# Tuning a minibinder against a 5'-deoxynucleotidase

The surface we are looking at belongs to a 5'-deoxynucleotidase from Bacillota. It is a patchwork of helices and loops, with aromatic side chains set among acidic and basic ones. A 66-residue minibinder covered it with two helices and their connecting loop.

Target sequence: MDAMQMITFVKDLERLKETTRSAYMKSGRRESVAEHSWRLAMFALVLKDHFPELNMSRVISMCLVHDLGEAYDGDVSATIKVNQQEKIRKEEEAVKRLTSTMALTNRNSILTLCKEYNKGITNEAKFVKALDKIETIIQHTQGKNPPGFDYTFNLTYGREYADHHPILKSLREEIDKETQKRIDENT

Starting binder: SPPPGAPLTTKEKAELYALMQKKFQRENGQDVGEGDGFAMPQQVAAMSDVERRARLAELRREDAAQ

Backbone model:
Amino acid sequence: MDAMQMITFVKDLERLKETTRSAYMKSGRRESVAEHSWRLAMFALVLKDHFPELNMSRVISMCLVHDLGEAYDGDVSATIKVNQQEKIRKEEEAVKRLTSTMALTNRNSILTLCKEYNKGITNEAKFVKALDKIETIIQHTQGKNPPGFDYTFNLTYGREYADHHPILKSLREEIDKETQKRIDENT
Amino acid sequence: SPPPGAPLTTKEKAELYALMQKKFQRENGQDVGEGDGFAMPQQVAAMSDVERRARLAELRREDAAQ
Repeated sequence: MDAMQMITFVKDLERLKETTRSAYMKSGRRESVAEHSWRLAMFALVLKDHFPELNMSRVISMCLVHDLGEAYDGDVSATIKVNQQEKIRKEEEAVKRLTSTMALTNRNSILTLCKEYNKGITNEAKFVKALDKIETIIQHTQGKNPPGFDYTFNLTYGREYADHHPILKSLREEIDKETQKRIDENT
Repeated sequence: SPPPGAPLTTKEKAELYALMQKKFQRENGQDVGEGDGFAMPQQVAAMSDVERRARLAELRREDAAQ
């Protein structure tokens, strides 16, 4: 292990603190990728005893790394249509770049977690995707959003991920009630 | 059936988004990402009411053909 190479990686993680998302805080500032990833990991942590069948160490690690691919190009929310395979390739390249000073085994561990999340096939990845969508919707309901924010989109956004477990379904149903309240307030 | 220029109801708009997201997943093999949470509503907001209703009808036909 080279200490300076590890410190360089940690320094480069600052990029995720600077990268903003299309989600807004109560104050009106944009949420960073790092803040989102941290709160997602906390969400998984407080739920861990309800999901004894999941590898929670792997789940929490996946939460922390799942958006590392946004370090250089940010969260793509532009009106330009994006080829999803090219988006995934670019995100993988970004994670490779971000981890380039690390030993190969550490680098591959992070890359494997990111790929597992993107594929969404394992129970751990499905759980993280379900929480990720719910966490995002929570922020949309609590934040000071720009004019024209369309809460109706949130009623359907990522909903299927919660359907495979009754606890996730219950959490999604509760936040969907808040989404509906925001819709009603805007009509 | 509603007139071609009638604004979508909230229920119809939610259906429009559900069908758009389903089509996106079918064509790309991936679900809509967080960034698309603003791009898709912007696309719909740029349409006229006639265009929104036509798009909904088109997507309903495509979905029924699956």

All the structures and binding effects here came from computation, not experiment.

At the outset, the binder's first helix lay against the target's Asp150, Thr152, Phe153 and Thr156. Its loop reached Gln84, Lys133 and Tyr161, and its second helix met Arg21, Asp75 and Phe153. Each mutant was compared with the baseline, the best design up to that point.

## 1. G35A

We begin in the binder's second helix, where G35A left the modelled interface about the same. Glycine's backbone hydrogen bond to the target's Asp75 survived, and alanine added packing against Asp75 and Ser77. The methyl group apparently fitted without paying off, so the baseline stayed.

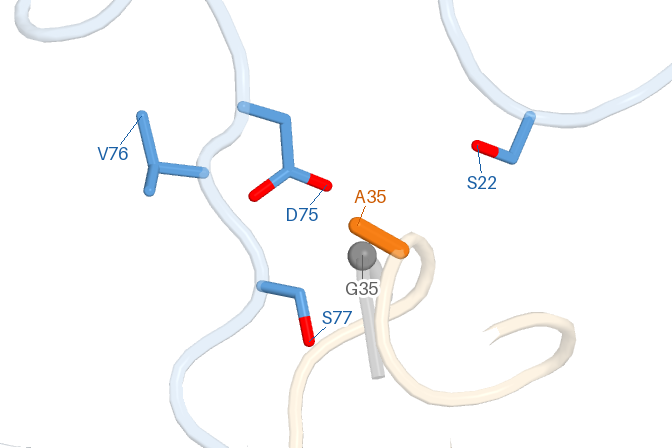
G35A near the target's Asp75 and Ser77, with the old side chain gray, the new one orange and target residues blue. Throughout, dashed lines are the polar contacts of just the one model drawn; a bond that most other predictions lack is treated as absent in the text.

## 2. F38M

F38M, in the same helix, also made little difference to the modelled interface. Phenylalanine had only grazed the target's Ser22, whereas flexible methionine rested against it. That closer touch did not displace the baseline.

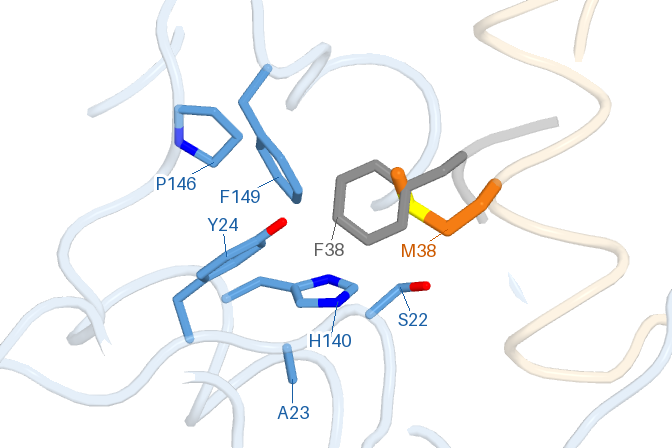
F38M beside the target's Ser22, His140 and Phe149.

## 3. D31E

With D31E in the binder's loop, the modelled interface deteriorated. Aspartate had packed against the target's Tyr161; glutamate kept that contact and formed salt bridges with Lys129 and Lys133. The contacts looked favorable, so they do not explain the decline.

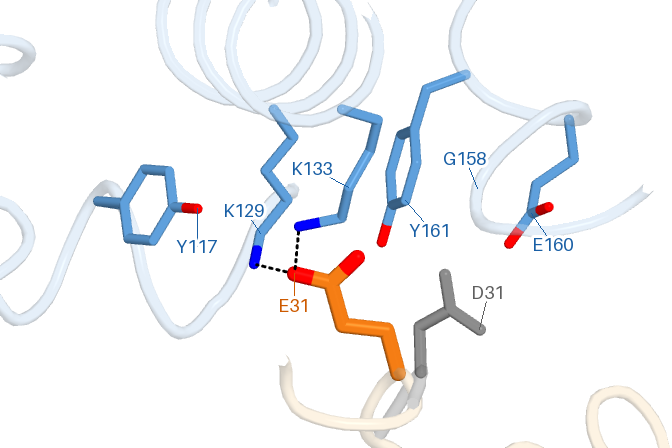
D31E among the target's Lys129, Lys133 and Tyr161.

## 4. E34D

The modelled interface held steady with E34D, in the second helix. Both acids formed a salt bridge with the target's Arg21, and both lay near its acidic Asp67 and Asp132. Keeping the charge may have mattered more than length. Glu34 stayed.

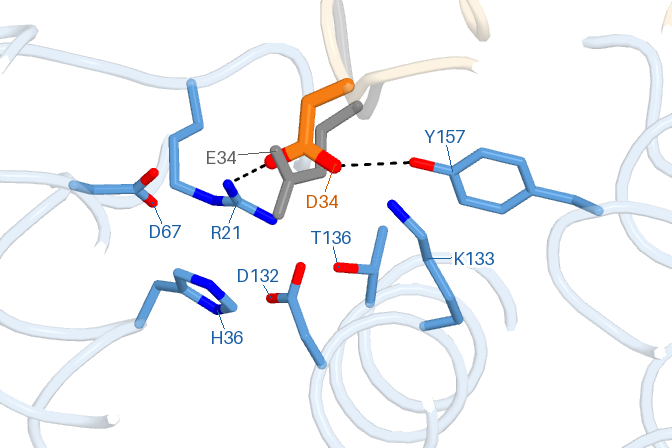
E34D with the target's Arg21, Asp67, Asp132 and Tyr157.

## 5. D31F

Back in the loop, D31F made the modelled interface deteriorate. The ring packed against the target's Glu160 as well as Tyr161, but binder Gln30 lost touch with target Ile88. Since glutamate also fared worse, this position may prefer something as short as aspartate.

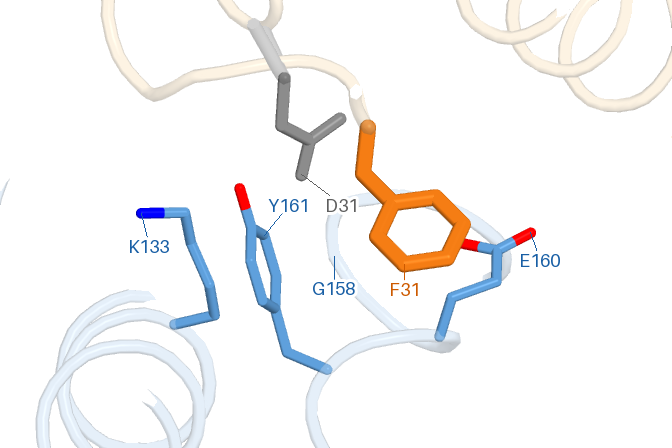
D31F near the target's Glu160 and Tyr161.

## 6. Q25E

Q25E, in the first helix, improved the modelled interface and became the baseline. Glutamine had only brushed the target's Glu160, and glutamate put a like charge nearby, which would ordinarily repel.

The benefit may have been indirect. Binder Gln21 traded packing on target Thr156 for a hydrogen bond to the Gly158 backbone. Binder Asp31 reached target Lys129, and the backbone of binder Val32 bonded to target Tyr157.

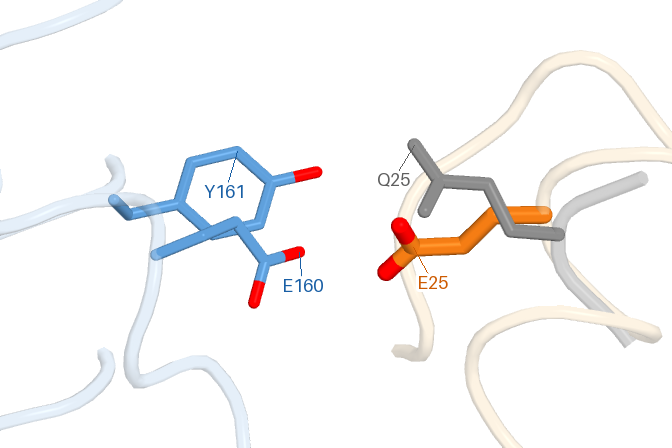
Q25E beside the target's Glu160 and Tyr161.

## 7. A18V

The modelled interface deteriorated sharply with A18V, also in the first helix. Alanine and valine both packed against the target's Thr156, so the partner was unchanged. Plausibly, branched valine crowded a tight spot or suited the helix less well.

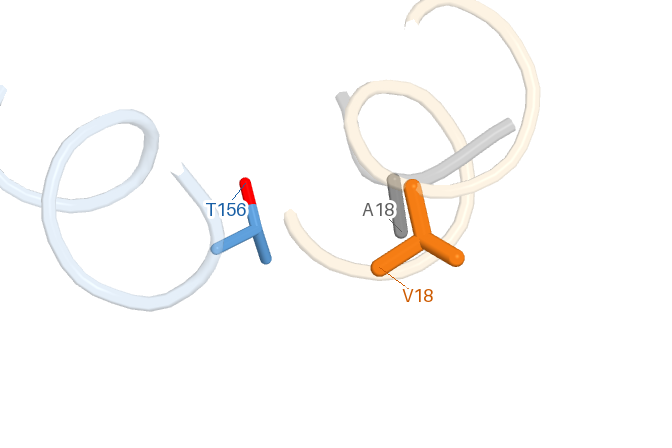
A18V facing the target's Thr156.

## 8. E25S

E25S caused the modelled interface to deteriorate. Serine removed the like charge near the target's Glu160 but found no lasting partner. The contacts that binder Gln21, Asp31 and Val32 had gained with Q25E disappeared, suggesting that glutamate supported that arrangement.

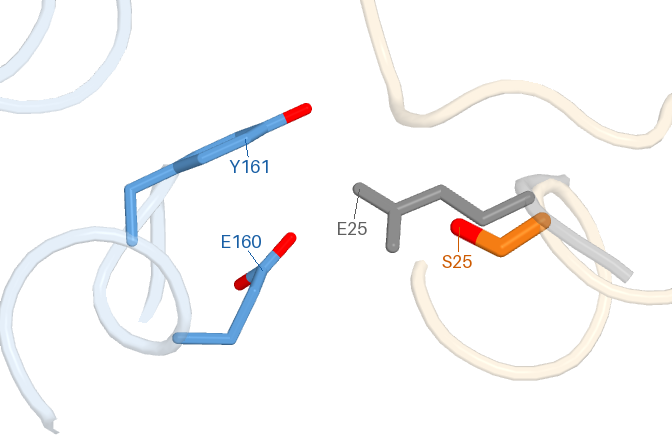
E25S near the target's Glu160 and Tyr161.

## 9. E25D

With E25D, the modelled interface deteriorated greatly. The binder could not be placed reliably, leaving no contacts to interpret. Aspartate shares glutamate's charge, so charge alone was evidently insufficient; glutamate's length or greater helix preference may have counted. Glu25 remained.

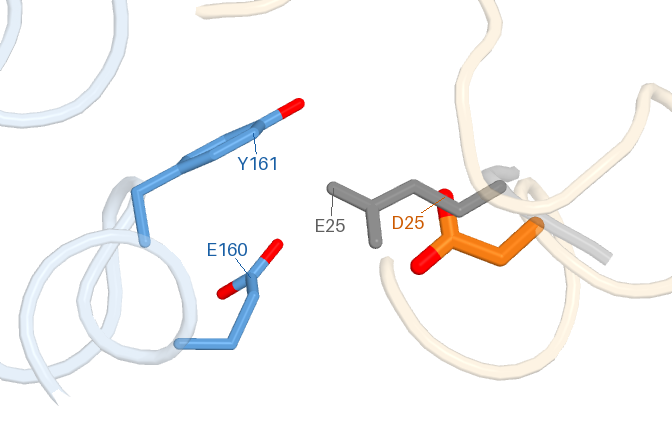
E25D alongside the target's Glu160 and Tyr161.

## 10. T10E and Q21N

Together, T10E and Q21N in the first helix brought a steep deterioration of the modelled interface, and the binder's position became uncertain. Thr10 had packed against the target's Ile183. Gln21 had touched its Phe153 and hydrogen-bonded to Thr156 and the Gly158 backbone. A charge beside isoleucine or a shortened amide could have hurt, but this mutant cannot separate them.

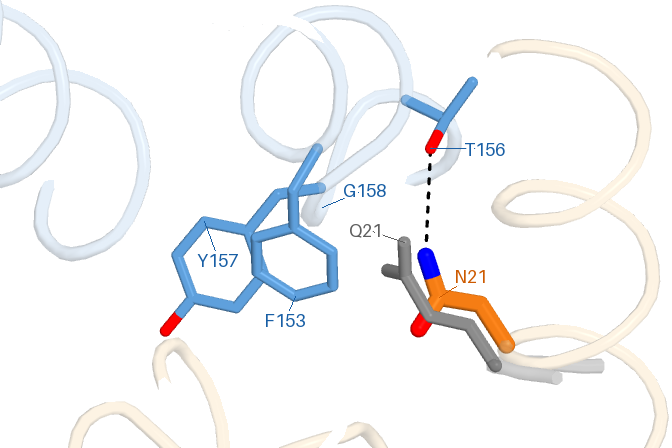
Q21N with the target's Phe153, Thr156 and Gly158.

## 11. A14T and F38S

Pairing A14T in the first helix with F38S in the second made the modelled interface deteriorate badly. Threonine, like alanine, only skimmed the target's Thr152 and Thr156, now with Leu155 too. Serine replaced the ring's packing on target Ser22 with a hydrogen bond. Lost hydrophobic bulk and added branching were both possible causes, and neither was tested alone.

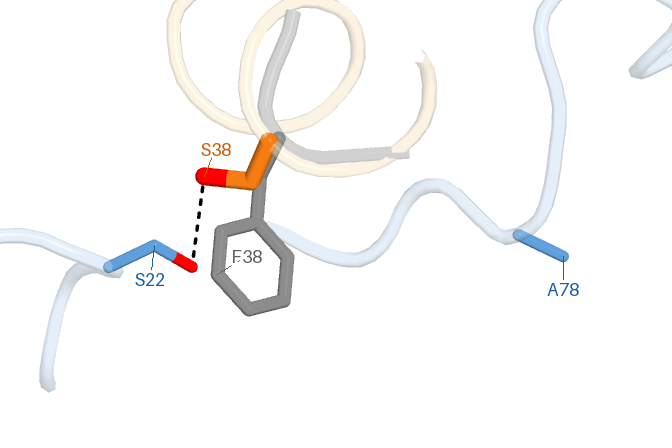
F38S near the target's Ser22 and Ala78.

## 12. G37R

G37R, in the second helix, left the modelled interface essentially unchanged. Glycine had hardly reached the target's Phe153. Arginine lay against His140, Phe153 and Tyr157, hydrogen-bonding to Asn154 and the Asp150 backbone. Meanwhile, binder Glu34's backbone bond moved from target Tyr157 to Asp75. Gains and costs may have cancelled, and Gly37 stayed.

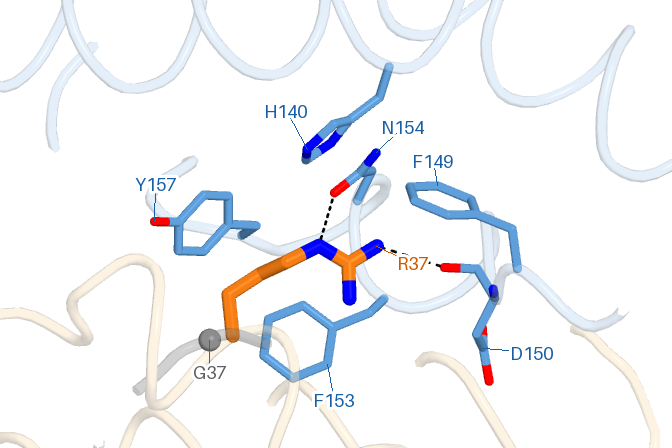
G37R among the target's His140, Asp150, Phe153, Asn154 and Tyr157.

## 13. G35A and F38M

When G35A and F38M were combined, the modelled interface improved, and both entered the baseline. Ala35 packed on the target's Asp75, and its backbone bonded there rather than to Ser77. Met38 kept the contact with target Ser22 and extended to Phe149 and Phe153, aromatic partners suited to methionine. Binder Asp36 gained a hydrogen bond to target Ser77.

Neither substitution had helped alone, but those mutants lacked Glu25. The gain could therefore reflect the pairing, the changed background, or both.

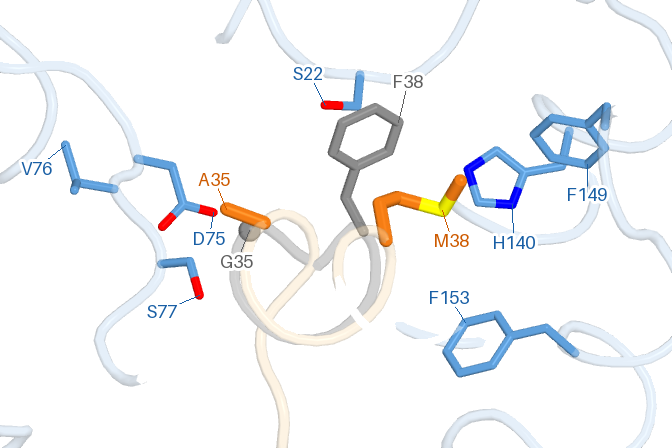
G35A and F38M with the target's Ser22, Asp75, Ser77, Phe149 and Phe153.

## 14. Y17I and D36G

A severe deterioration of the modelled interface followed Y17I and D36G, one in each helix, and no dependable binding arrangement emerged. Tyr17 had hydrogen-bonded to the target's Asp150 and packed on Thr152 and Phe153. Asp36 had bonded to its Ser77 and Ala78 backbone and formed a salt bridge with Lys87. Neither replacement could supply those side-chain bonds, though we cannot apportion the loss.

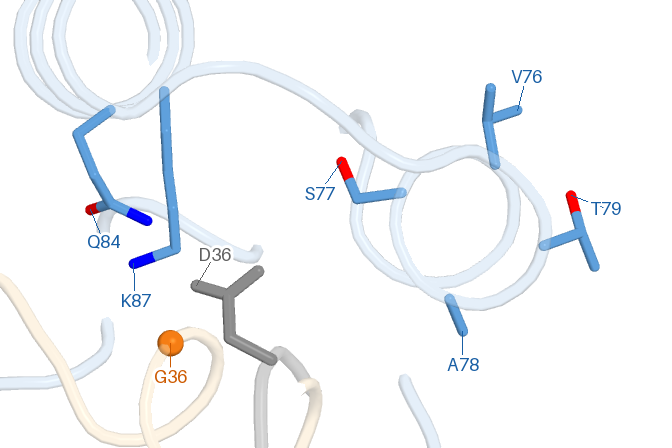
D36G near the target's Ser77, Ala78 and Lys87.

## 15. P41R

With P41R in the second helix, the modelled interface improved substantially, giving a new baseline. Proline had rested on the target's Phe153. Arginine packed against Phe149, Asp150 and Phe153 and hydrogen-bonded to Asn154 and the Asp150 backbone.

Its long stem and polar tip seemed well matched to this mixed patch. Yet arginine at position 37 had made the same hydrogen bonds without benefit, so the direction of approach, or removing proline, may also have mattered.

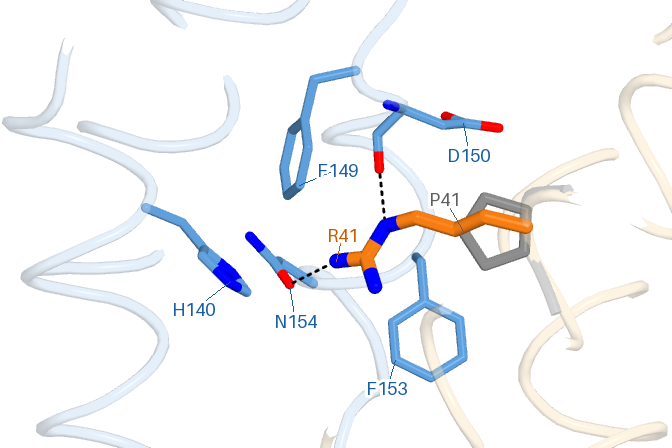
P41R against the target's Phe149, Asp150, Phe153 and Asn154.

## What this target wants from a binder

The best design carried Q25E, G35A, F38M and P41R. Its modelled interface was far better than the starting one and was predicted with confidence.

Final binder: SPPPGAPLTTKEKAELYALMQKKFERENGQDVGEADGMAMRQQVAAMSDVERRARLAELRREDAAQ

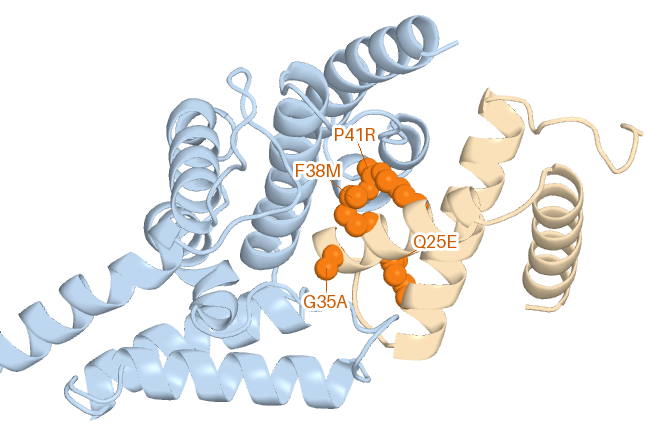
The final complex, with the target pale blue, the binder pale orange and substituted side chains as orange spheres.

The predictions favored covering the target's Phe149, Asp150 and Phe153 with side chains that pack and, where possible, hydrogen-bond. The binder's Tyr17, Gln21, Met38, Met40 and Arg41 shared that work, while its Lys13 paired with Asp150.

Elsewhere on the binder, they favored small Ala18 against target Thr156, and Ala35, in company with Met38, against target Asp75. They supported short, acidic Asp31 by the target's Lys129 and Lys133, and retained Asp36 by its Ser77. Position 34 accepted either acid near target Arg21, whereas position 25 did best with glutamate.

The predictions discouraged valine at 18, larger residues at 31, and serine or aspartate at 25. They also warned against T10E with Q21N, A14T with F38S, and Y17I with D36G, though only as pairs. Throughout, they favored particular fits, and extra contacts alone did not ensure a better modelled interface.